# Mutating a nanobody against a DUF1905 domain-containing protein

Target, a DUF1905 domain-containing protein from Alphaproteobacteria: MRHSDPMAQFRFEAKVIYWRGPSPFFFVPIPLQHSEEIRRISKVVTYGWGMIPVEAVIGGVVFSTSLFPKNETYLLPLKTNVRRKINVTADDTVSVDMTVHSGAPK

Starting nanobody: QLQLVESGGGLVQAGGSLRLSCTASGSANALGWFRQGPGKEREFVAVIYVGPGLTYYVDSVKGRFTISRDNAKNTLYLQMNSLKSEDTAVYYCAAMVERNGRLTDYWGKGTRVTVSS

The predicted pose of the binder on its target:
């Protein structure tokens, strides 16, 4: 059962990137055009920390997470267990179906 | 229970600098700073997302404030430069912990920053 209602849906292709920061992460960068749309609704969908709750489908794998803002765009994290189920790595191109949900769950 | 203790607030002249510190008693998924000015609602200032180390700032402080962590000391910092009178506020250290899909926010007691003309 969902805890929040969908606010917007996006379909796009993007290349998986590897982030070496303090801990290694894999991300799918959100295209700039979609990132601008997400920013416009962010006052409604964020829960105060700048992150955007989403549900995503890649390669038939459904998962929920939050987008991290970065500069003018957003990054969709691929946590280790999800990335292994999708079976992708850096520089692979993925097709993403993504739903942005309203704010913090109640 | 996660405890957060801020320090470093004070009186500073406009254009000056100040560094806030916050010692955390445990781990969090995000650490950040919020502030509440006189007669205003508490507002987001800056966050560091602990896993990837990404940072994010409210537009009004971009280029002037820098959030950072010292992992060895479990301490969060806010370096505030080019301070303006509108930065006068009580600054709260905050943490967000995710457990089983639930998000819990923890707050410090705050440290006061006063920016004089």
């Amino acid at each position: 059962m969902r805890h929040s209602d969908p606010m917007a849906q996006f379909r796009f292709e993007a290349k998986v990137i590897y982030w070496r920061g303090p801990s290694p992460f894999f991300f799918v960068p959100i295209p700039l055009q979609h990132s601008e749309e997400i920013r416009r609704i962010s006052k409604v969908v964020t829960y105060g920390w700048g992150m955007i709750p989403v549900e995503a489908v890649i390669g038939g794998v459904v998962f929920s997470t939050s987008l991290f803002p970065k500069n003018e765009t957003y990054l969709l994290p691929l946590k280790t267990n999800v990335r292994r189920k999708i079976n992708v790595t850096a520089d692979d191109t993925v097709s993403v179906d993504m739903t942005v949900h309203s704010g913090a769950p109640k | 229970q996660l405890q957060l203790v801020e320090s470093g607030g004070g009186l500073v002249q406009a254009g000056g600098s100040l560094r806030l510190s916050c010692t955390a008693s445990g781990s969090a998924n995000a650490l950040g700073w919020f502030r509440q000015g006189p007669g205003k609602e508490r507002e987001f200032v800056a966050v560091i997302y602990v896993g990837p180390g990404l940072t994010y700032y409210v537009d009004s402080v971009k280029g002037r404030f820098t959030i950072s962590r010292d992992n060895a000391k479990n301490t969060l910092y806010l370096q505030m430069n080019s301070l303006k009178s509108e930065d006068t506020a009580v600054y709260y250290c905050a943490a967000m912990v995710e457990r089983n899909g639930r998000l819990t926010d923890y707050w410090g007691k705050g440290t006061r920053v006063t920016v004089s003309s």

The site combined target strands bearing Trp19, Phe25, Phe27 and Phe68 with a loop bearing Tyr47 and Trp49. Initially, the binder's CDR2 loop lay against the strands, while residues from CDR1, CDR2, CDR3 and the framework surrounded target Trp49.

All complexes were modeled, and all binding outcomes were predicted from them rather than measured. Every mutation was in the binder, and numbering is sequential along each chain, with no antibody scheme.

## Step 1: Tyr49 to Phe

Mutating Tyr49 to Phe in CDR2 greatly reduced predicted binding. The tyrosine had hydrogen-bonded to the backbone of target Trp49 and rested against target Met51, Phe68 and Pro69. The mutant could not be placed reliably, suggesting that the hydroxyl helped anchor the starting arrangement.

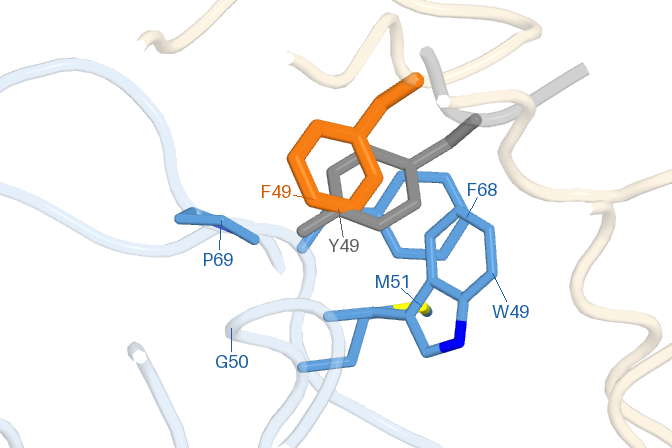
Tyr49 to Phe near target Trp49, Met51, Phe68 and Pro69, with the old side chain gray, the new one orange and target residues blue. Throughout, dashed lines are the polar contacts of just the one model drawn; the text goes by what most predictions agree on, which may be fewer bonds.

## Step 2: Ala30 to Ser, Gly51 to Gln

With Ala30 to Ser in CDR1 and Gly51 to Gln in CDR2, the design ranked far lower. Ala30 had touched target Trp49, and Gly51 had shared a backbone hydrogen bond with target Ser23. No dependable complex emerged. The turn may need glycine's flexibility, though neither mutation was tested alone.

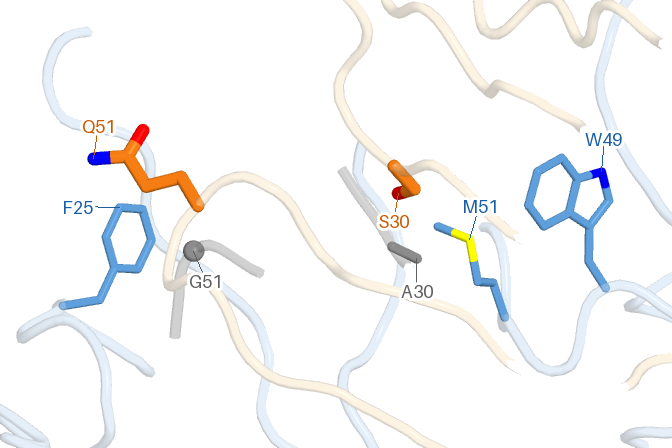
Ala30 to Ser and Gly51 to Gln, with target Phe25, Trp49 and Met51.

## Step 3: Val47 to Phe

Val47 to Phe, at the base of CDR2, reduced predicted binding. The ring kept valine's contact with target Trp49 and also reached Met51, Phe68 and Pro69. However, the binder shifted, its Tyr49 lost the hydrogen bond, and its Pro52 left target Phe68. The added bulk probably displaced useful neighbors.

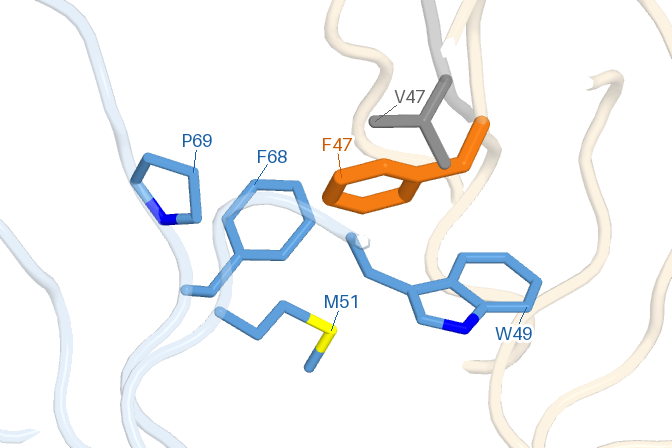
Val47 to Phe beside target Trp49, Met51, Phe68 and Pro69.

## Step 4: Gly51 to His, Tyr56 to Leu

Combining Gly51 to His with Tyr56 to Leu ranked far below the starting design. The original residues had met target Ser23 and Pro69, respectively, but the mutant's position was uncertain. Losing glycine was again a plausible cause, although the lost aromatic ring could also have mattered.

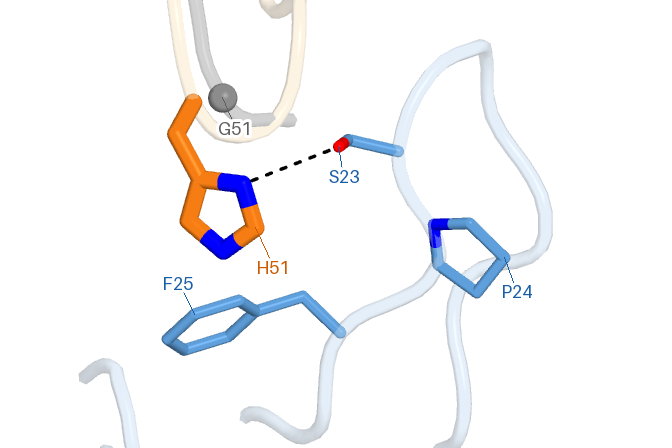
Gly51 to His near target Ser23, Pro24 and Phe25.

## Step 5: Asn29 to Asp, Ala30 to Trp

Asn29 to Asp and Ala30 to Trp, both in CDR1, improved predicted binding and gave a new running best. Where alanine had reached only target Trp49, the large indole also met Met51, Ser66 and Phe68. Asn29 had lacked a steady partner, whereas Asp29 grazed target Lys79.

The binder shifted, bringing its Phe44 onto target Trp49 and its Val47 onto target Phe68. Binder Tyr49 exchanged its hydrogen bond and some packing for contact with target Phe27. Broader hydrophobic coverage may have outweighed those losses, but the mutations' contributions were not separated.

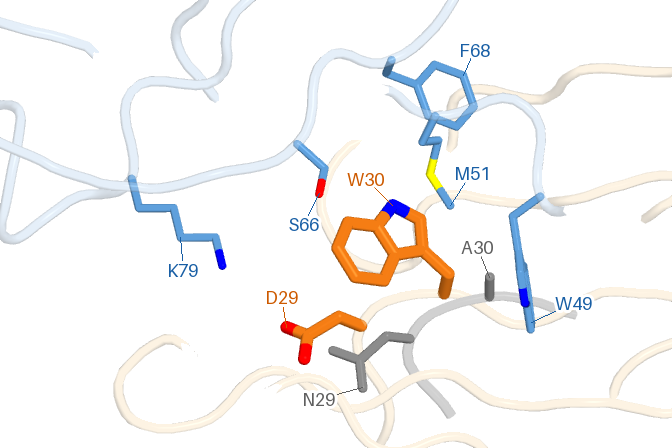
Asn29 to Asp and Ala30 to Trp, with target Trp49, Met51, Ser66, Phe68 and Lys79.

## Step 6: Tyr49 to Leu, Tyr56 to Gln, Arg102 to Met

Together, Tyr49 to Leu, Tyr56 to Gln and Arg102 to Met ranked lower than the running best. Leu49 retained target Phe27 and Phe68 but lost Pro77, while Gln56 still met target Phe68 and Pro69. In CDR3, previously unengaged position 102 brushed target Lys106, and binder Glu98 gained a hydrogen bond to the backbone of target Thr65. These gains perhaps failed to offset the lost aromatic surface.

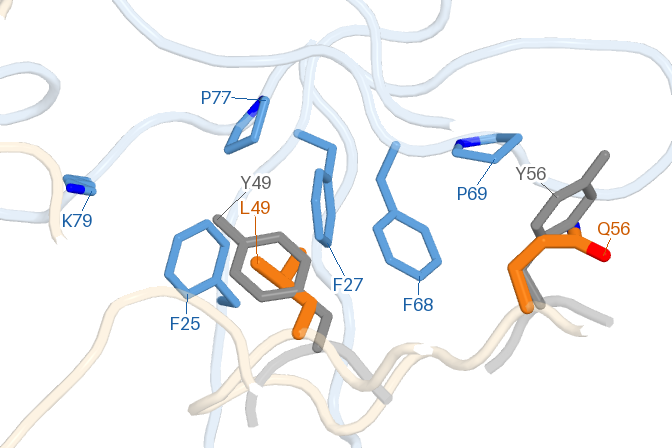
Tyr49 to Leu and Tyr56 to Gln near target Phe27, Phe68, Pro69 and Pro77.

## Step 7: Asp29 to Asn, Leu103 to Arg

Asp29 to Asn with Leu103 to Arg left predicted binding essentially unchanged, and neither was kept. Position 29 lost its faint contact with target Lys79. In CDR3, arginine preserved leucine's packing against target Tyr47 and added a hydrogen bond to target Ser66. The effects may have canceled, or both may have been small.

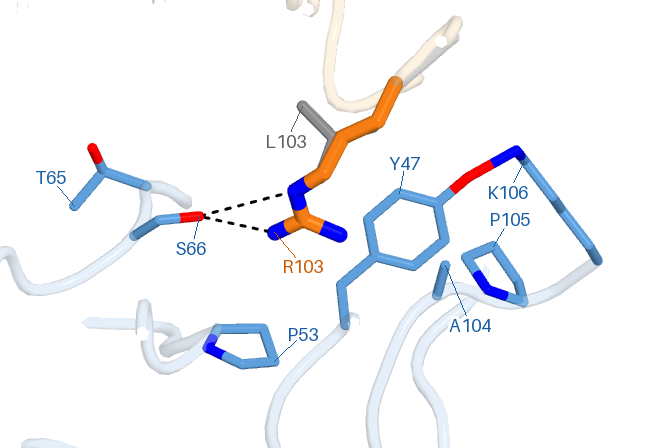
Leu103 to Arg beside target Tyr47 and Ser66.

## Step 8: Ala95 to Leu, Glu98 to Tyr

The CDR3 mutations Ala95 to Leu and Glu98 to Tyr sharply reduced predicted binding. Ala95 had only skimmed target Trp49, while Glu98 had formed a salt bridge with target Lys79. The mutant had no convincing placement, possibly because the charge pair was gone or because leucine crowded the loop's base.

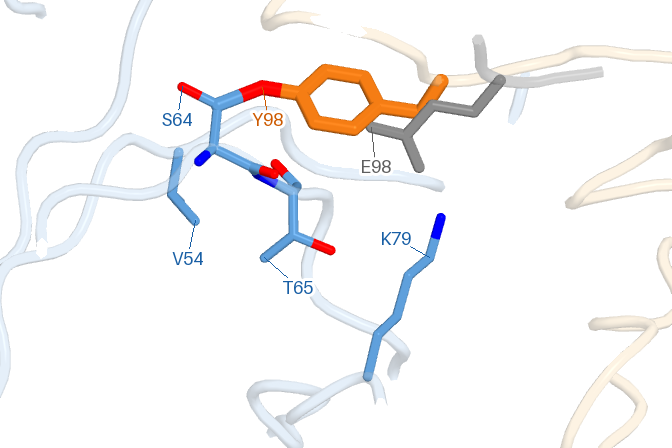
Glu98 to Tyr near target Ser64, Thr65 and Lys79.

## Step 9: Asp105 to Gln

Asp105 to Gln, late in CDR3, ranked higher and was carried forward. The aspartate had bonded to target Trp49 in the starting design but no longer held a steady contact. Glutamine restored a hydrogen bond to that residue, plausibly because its longer, neutral side chain suited the shifted interface.

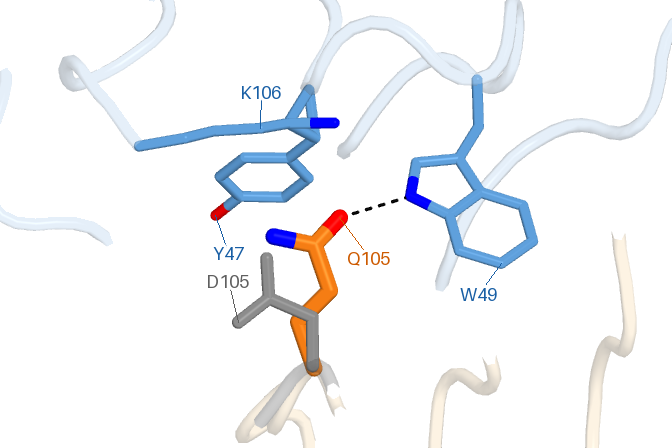
Asp105 to Gln with target Tyr47, Trp49 and Lys106.

## Step 10: Gly53 to Arg

After Gly53 to Arg in CDR2, predicted binding was greatly reduced. Arginine packed against target Pro22, which glycine had scarcely reached, but the backbone hydrogen bond between binder Gly51 and target Ser23 disappeared. A side chain here probably distorted the turn.

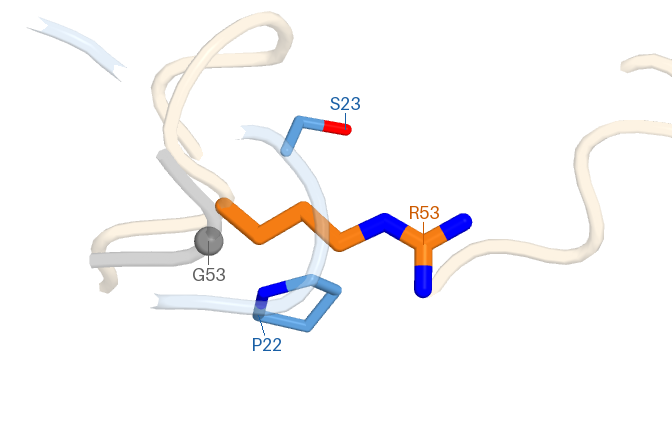
Gly53 to Arg beside target Pro22 and Ser23.

## Step 11: Met96 to Arg, Gln105 to Tyr

The design carrying Met96 to Arg and Gln105 to Tyr in CDR3 ranked far lower. Position 96 stayed on target Trp49 but traded packing against Tyr47 for a hydrogen bond to Ser66. Binder Tyr105 lay against target Tyr47, Trp49 and Pro105 without glutamine's hydrogen bond. Binder Trp30 also lost target Trp49 and Ser66, suggesting that charge or bulk had disturbed the cluster.

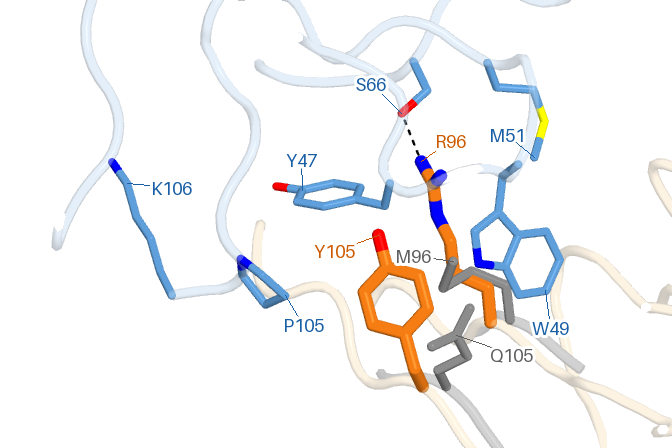
Met96 to Arg and Gln105 to Tyr near target Tyr47, Trp49, Ser66 and Pro105.

## Step 12: Leu31 to Ile, Val97 to Leu, Leu103 to Arg

Leu31 to Ile at the end of CDR1, with Val97 to Leu and Leu103 to Arg in CDR3, improved predicted binding. All three entered the running best, although their own contacts did not explain the gain. Position 31 still grazed target Trp49, 97 had no steady partner, and 103 stayed against target Tyr47. Binder Glu98, however, gained hydrogen bonds to target Thr65 and the Ser66 backbone, so the combination may have repositioned CDR3.

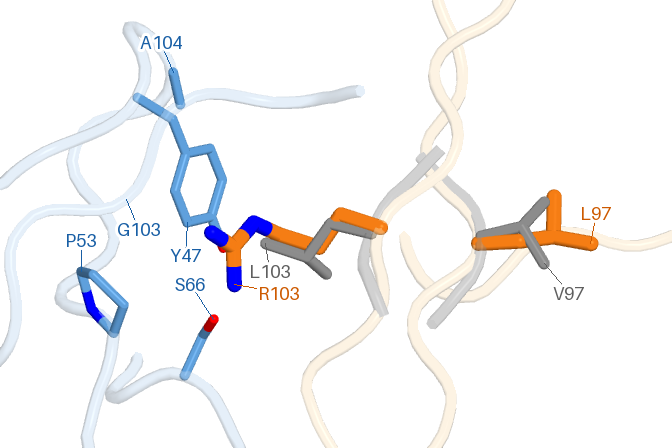
Val97 to Leu and Leu103 to Arg, with target Tyr47, Pro53 and Ser66.

## Step 13: Pro52 to Tyr

Changing Pro52 to Tyr in the CDR2 turn strongly reduced predicted binding. Proline had nestled against target Trp19, Phe25 and Phe27, with its backbone hydrogen-bonded to Trp19. Tyrosine met only target Phe25 and Phe68, and binder Val47 and Tyr49 also lost packing. The compact, rigid proline apparently fitted this aromatic patch better.

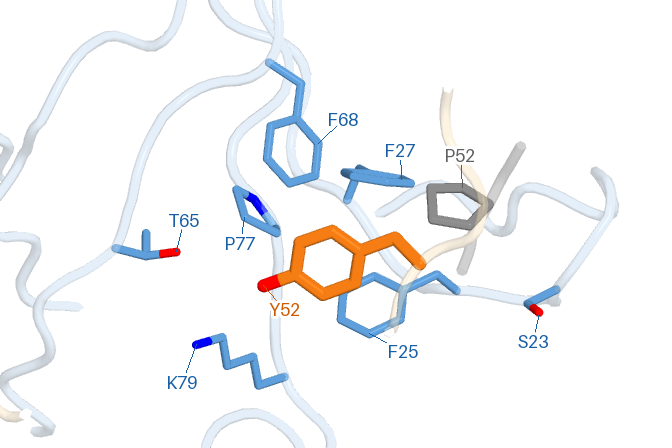
Pro52 to Tyr near target Phe25, Phe27 and Phe68.

## Step 14: Trp30 to Ala, Gly51 to Glu

Trp30 to Ala plus Gly51 to Glu ranked far below the running best. Alanine kept target Trp49 but lost Tyr47 and Met51, while glutamate touched target Phe25 without the backbone bond to Ser23. The binder shifted and its Tyr49 regained its original hydrogen bond, but its Phe44 and Val47 lost packing. This partial reversal of step 5 suggested that Trp30 supported the newer arrangement, though either mutation could have caused the drop.

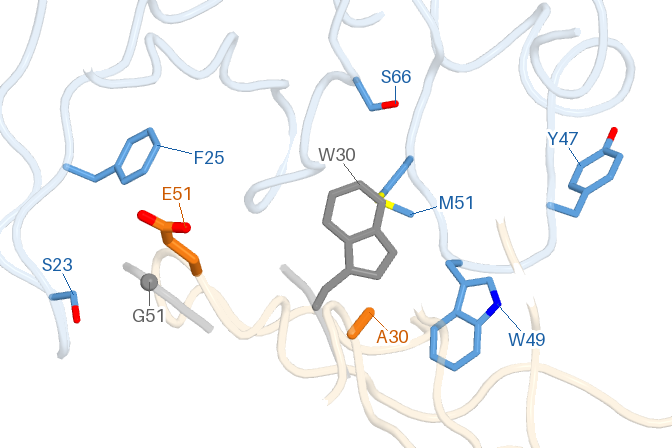
Trp30 to Ala and Gly51 to Glu, with target Ser23, Phe25, Tyr47, Trp49 and Met51.

## Step 15: Ile31 to Gly, Tyr49 to Val

With Ile31 to Gly and Tyr49 to Val, predicted binding was reduced. Position 31 remained at the fringe of target Trp49. Valine kept target Phe68 but missed Phe25 and Phe27, and binder Val47, Tyr56 and Gln105 lost packing too. Shorter reach at 49 or a looser CDR1 could have been responsible.

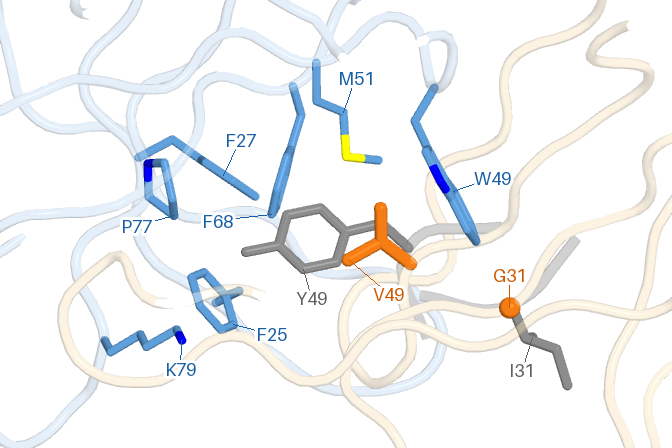
Ile31 to Gly and Tyr49 to Val near target Phe25, Phe27, Trp49 and Phe68.

## Step 16: Met96 to Phe

On its own, Met96 to Phe ranked lower. Both side chains contacted target Tyr47 and Trp49, but with phenylalanine, binder Trp30 and Gln105 lost packing against those residues, respectively. Binder Gly101 also lost its backbone hydrogen bond to target Ser64. Flexible methionine probably accommodated its neighbors better than a rigid ring.

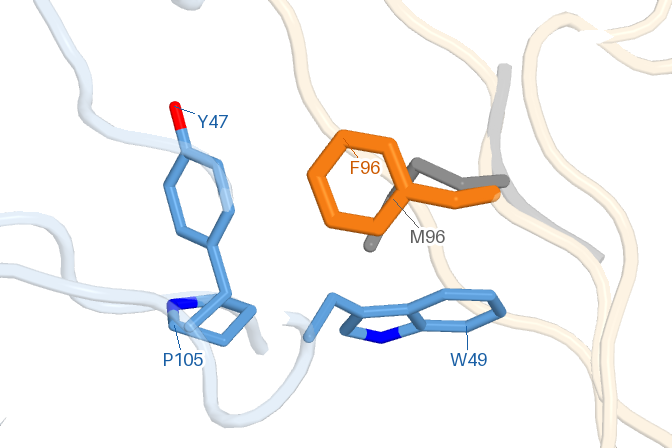
Met96 to Phe beside target Tyr47, Trp49 and Pro105.

## Step 17: Pro52 to Arg, Met96 to Ile, Gln105 to Ile

Pro52 to Arg, Met96 to Ile and Gln105 to Ile together greatly reduced predicted binding. They replaced the proline on target Trp19, the methionine against target Tyr47 and Trp49, and the amide bonded to target Trp49. No reliable complex was obtained, and the damage could not be assigned to one mutation.

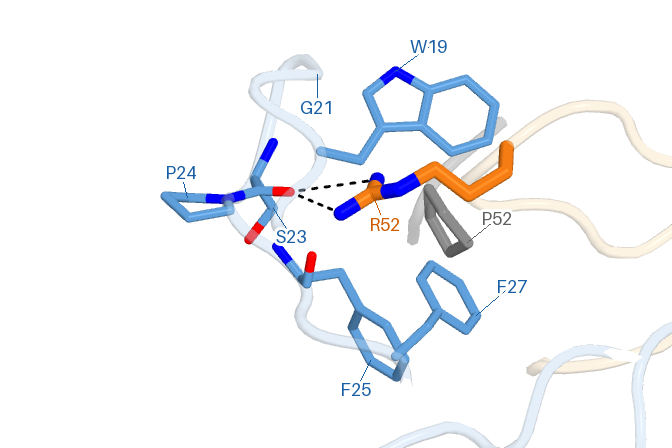
Pro52 to Arg near target Trp19, Phe25 and Phe27.

## The final design

The best design overall came from step 12: QLQLVESGGGLVQAGGSLRLSCTASGSADWIGWFRQGPGKEREFVAVIYVGPGLTYYVDSVKGRFTISRDNAKNTLYLQMNSLKSEDTAVYYCAAMLERNGRRTQYWGKGTRVTVSS

It carried Asn29 to Asp, Ala30 to Trp, Leu31 to Ile, Val97 to Leu, Leu103 to Arg and Asp105 to Gln. It ranked far higher than the starting nanobody, and its interface was modeled with confidence.

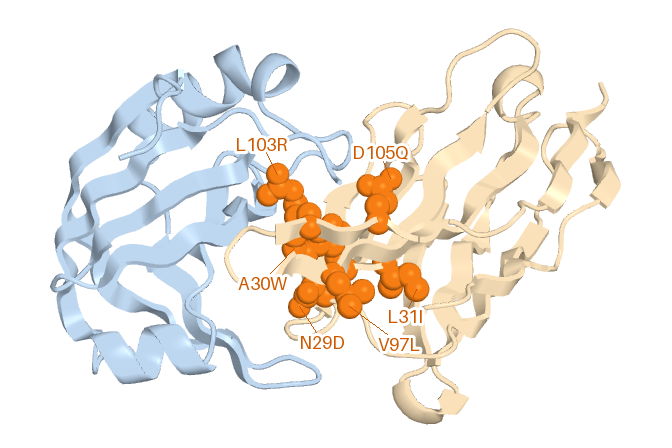
The final complex, with the target pale blue, the binder pale orange and side chains that differ from the start as orange spheres.

## What this target wants from a binder

The predictions favored a hydrophobic enclosure for target Trp49, built from binder Trp30, Phe34, Phe44, Val47, Ala94 and Met96, with a hydrogen bond from Gln105. Against the target's aromatic strands, they favored binder Tyr49 and an intact Gly51–Pro52–Gly53 turn, flanked by Leu54 and Tyr56.

At the polar edge, the preferred design paired binder Asp29 with target Lys79 and binder Glu98 with target Thr65 and Ser66, while binder Arg103 lay against target Tyr47. Of the retained mutations, only Asp105 to Gln was tested alone.

The predictions argued against replacing the turn residues or Tyr49, and against phenylalanine at binder position 47 or 96. Larger side chains often gained local contacts while costing their neighbors others, so added bulk should be judged across the whole interface.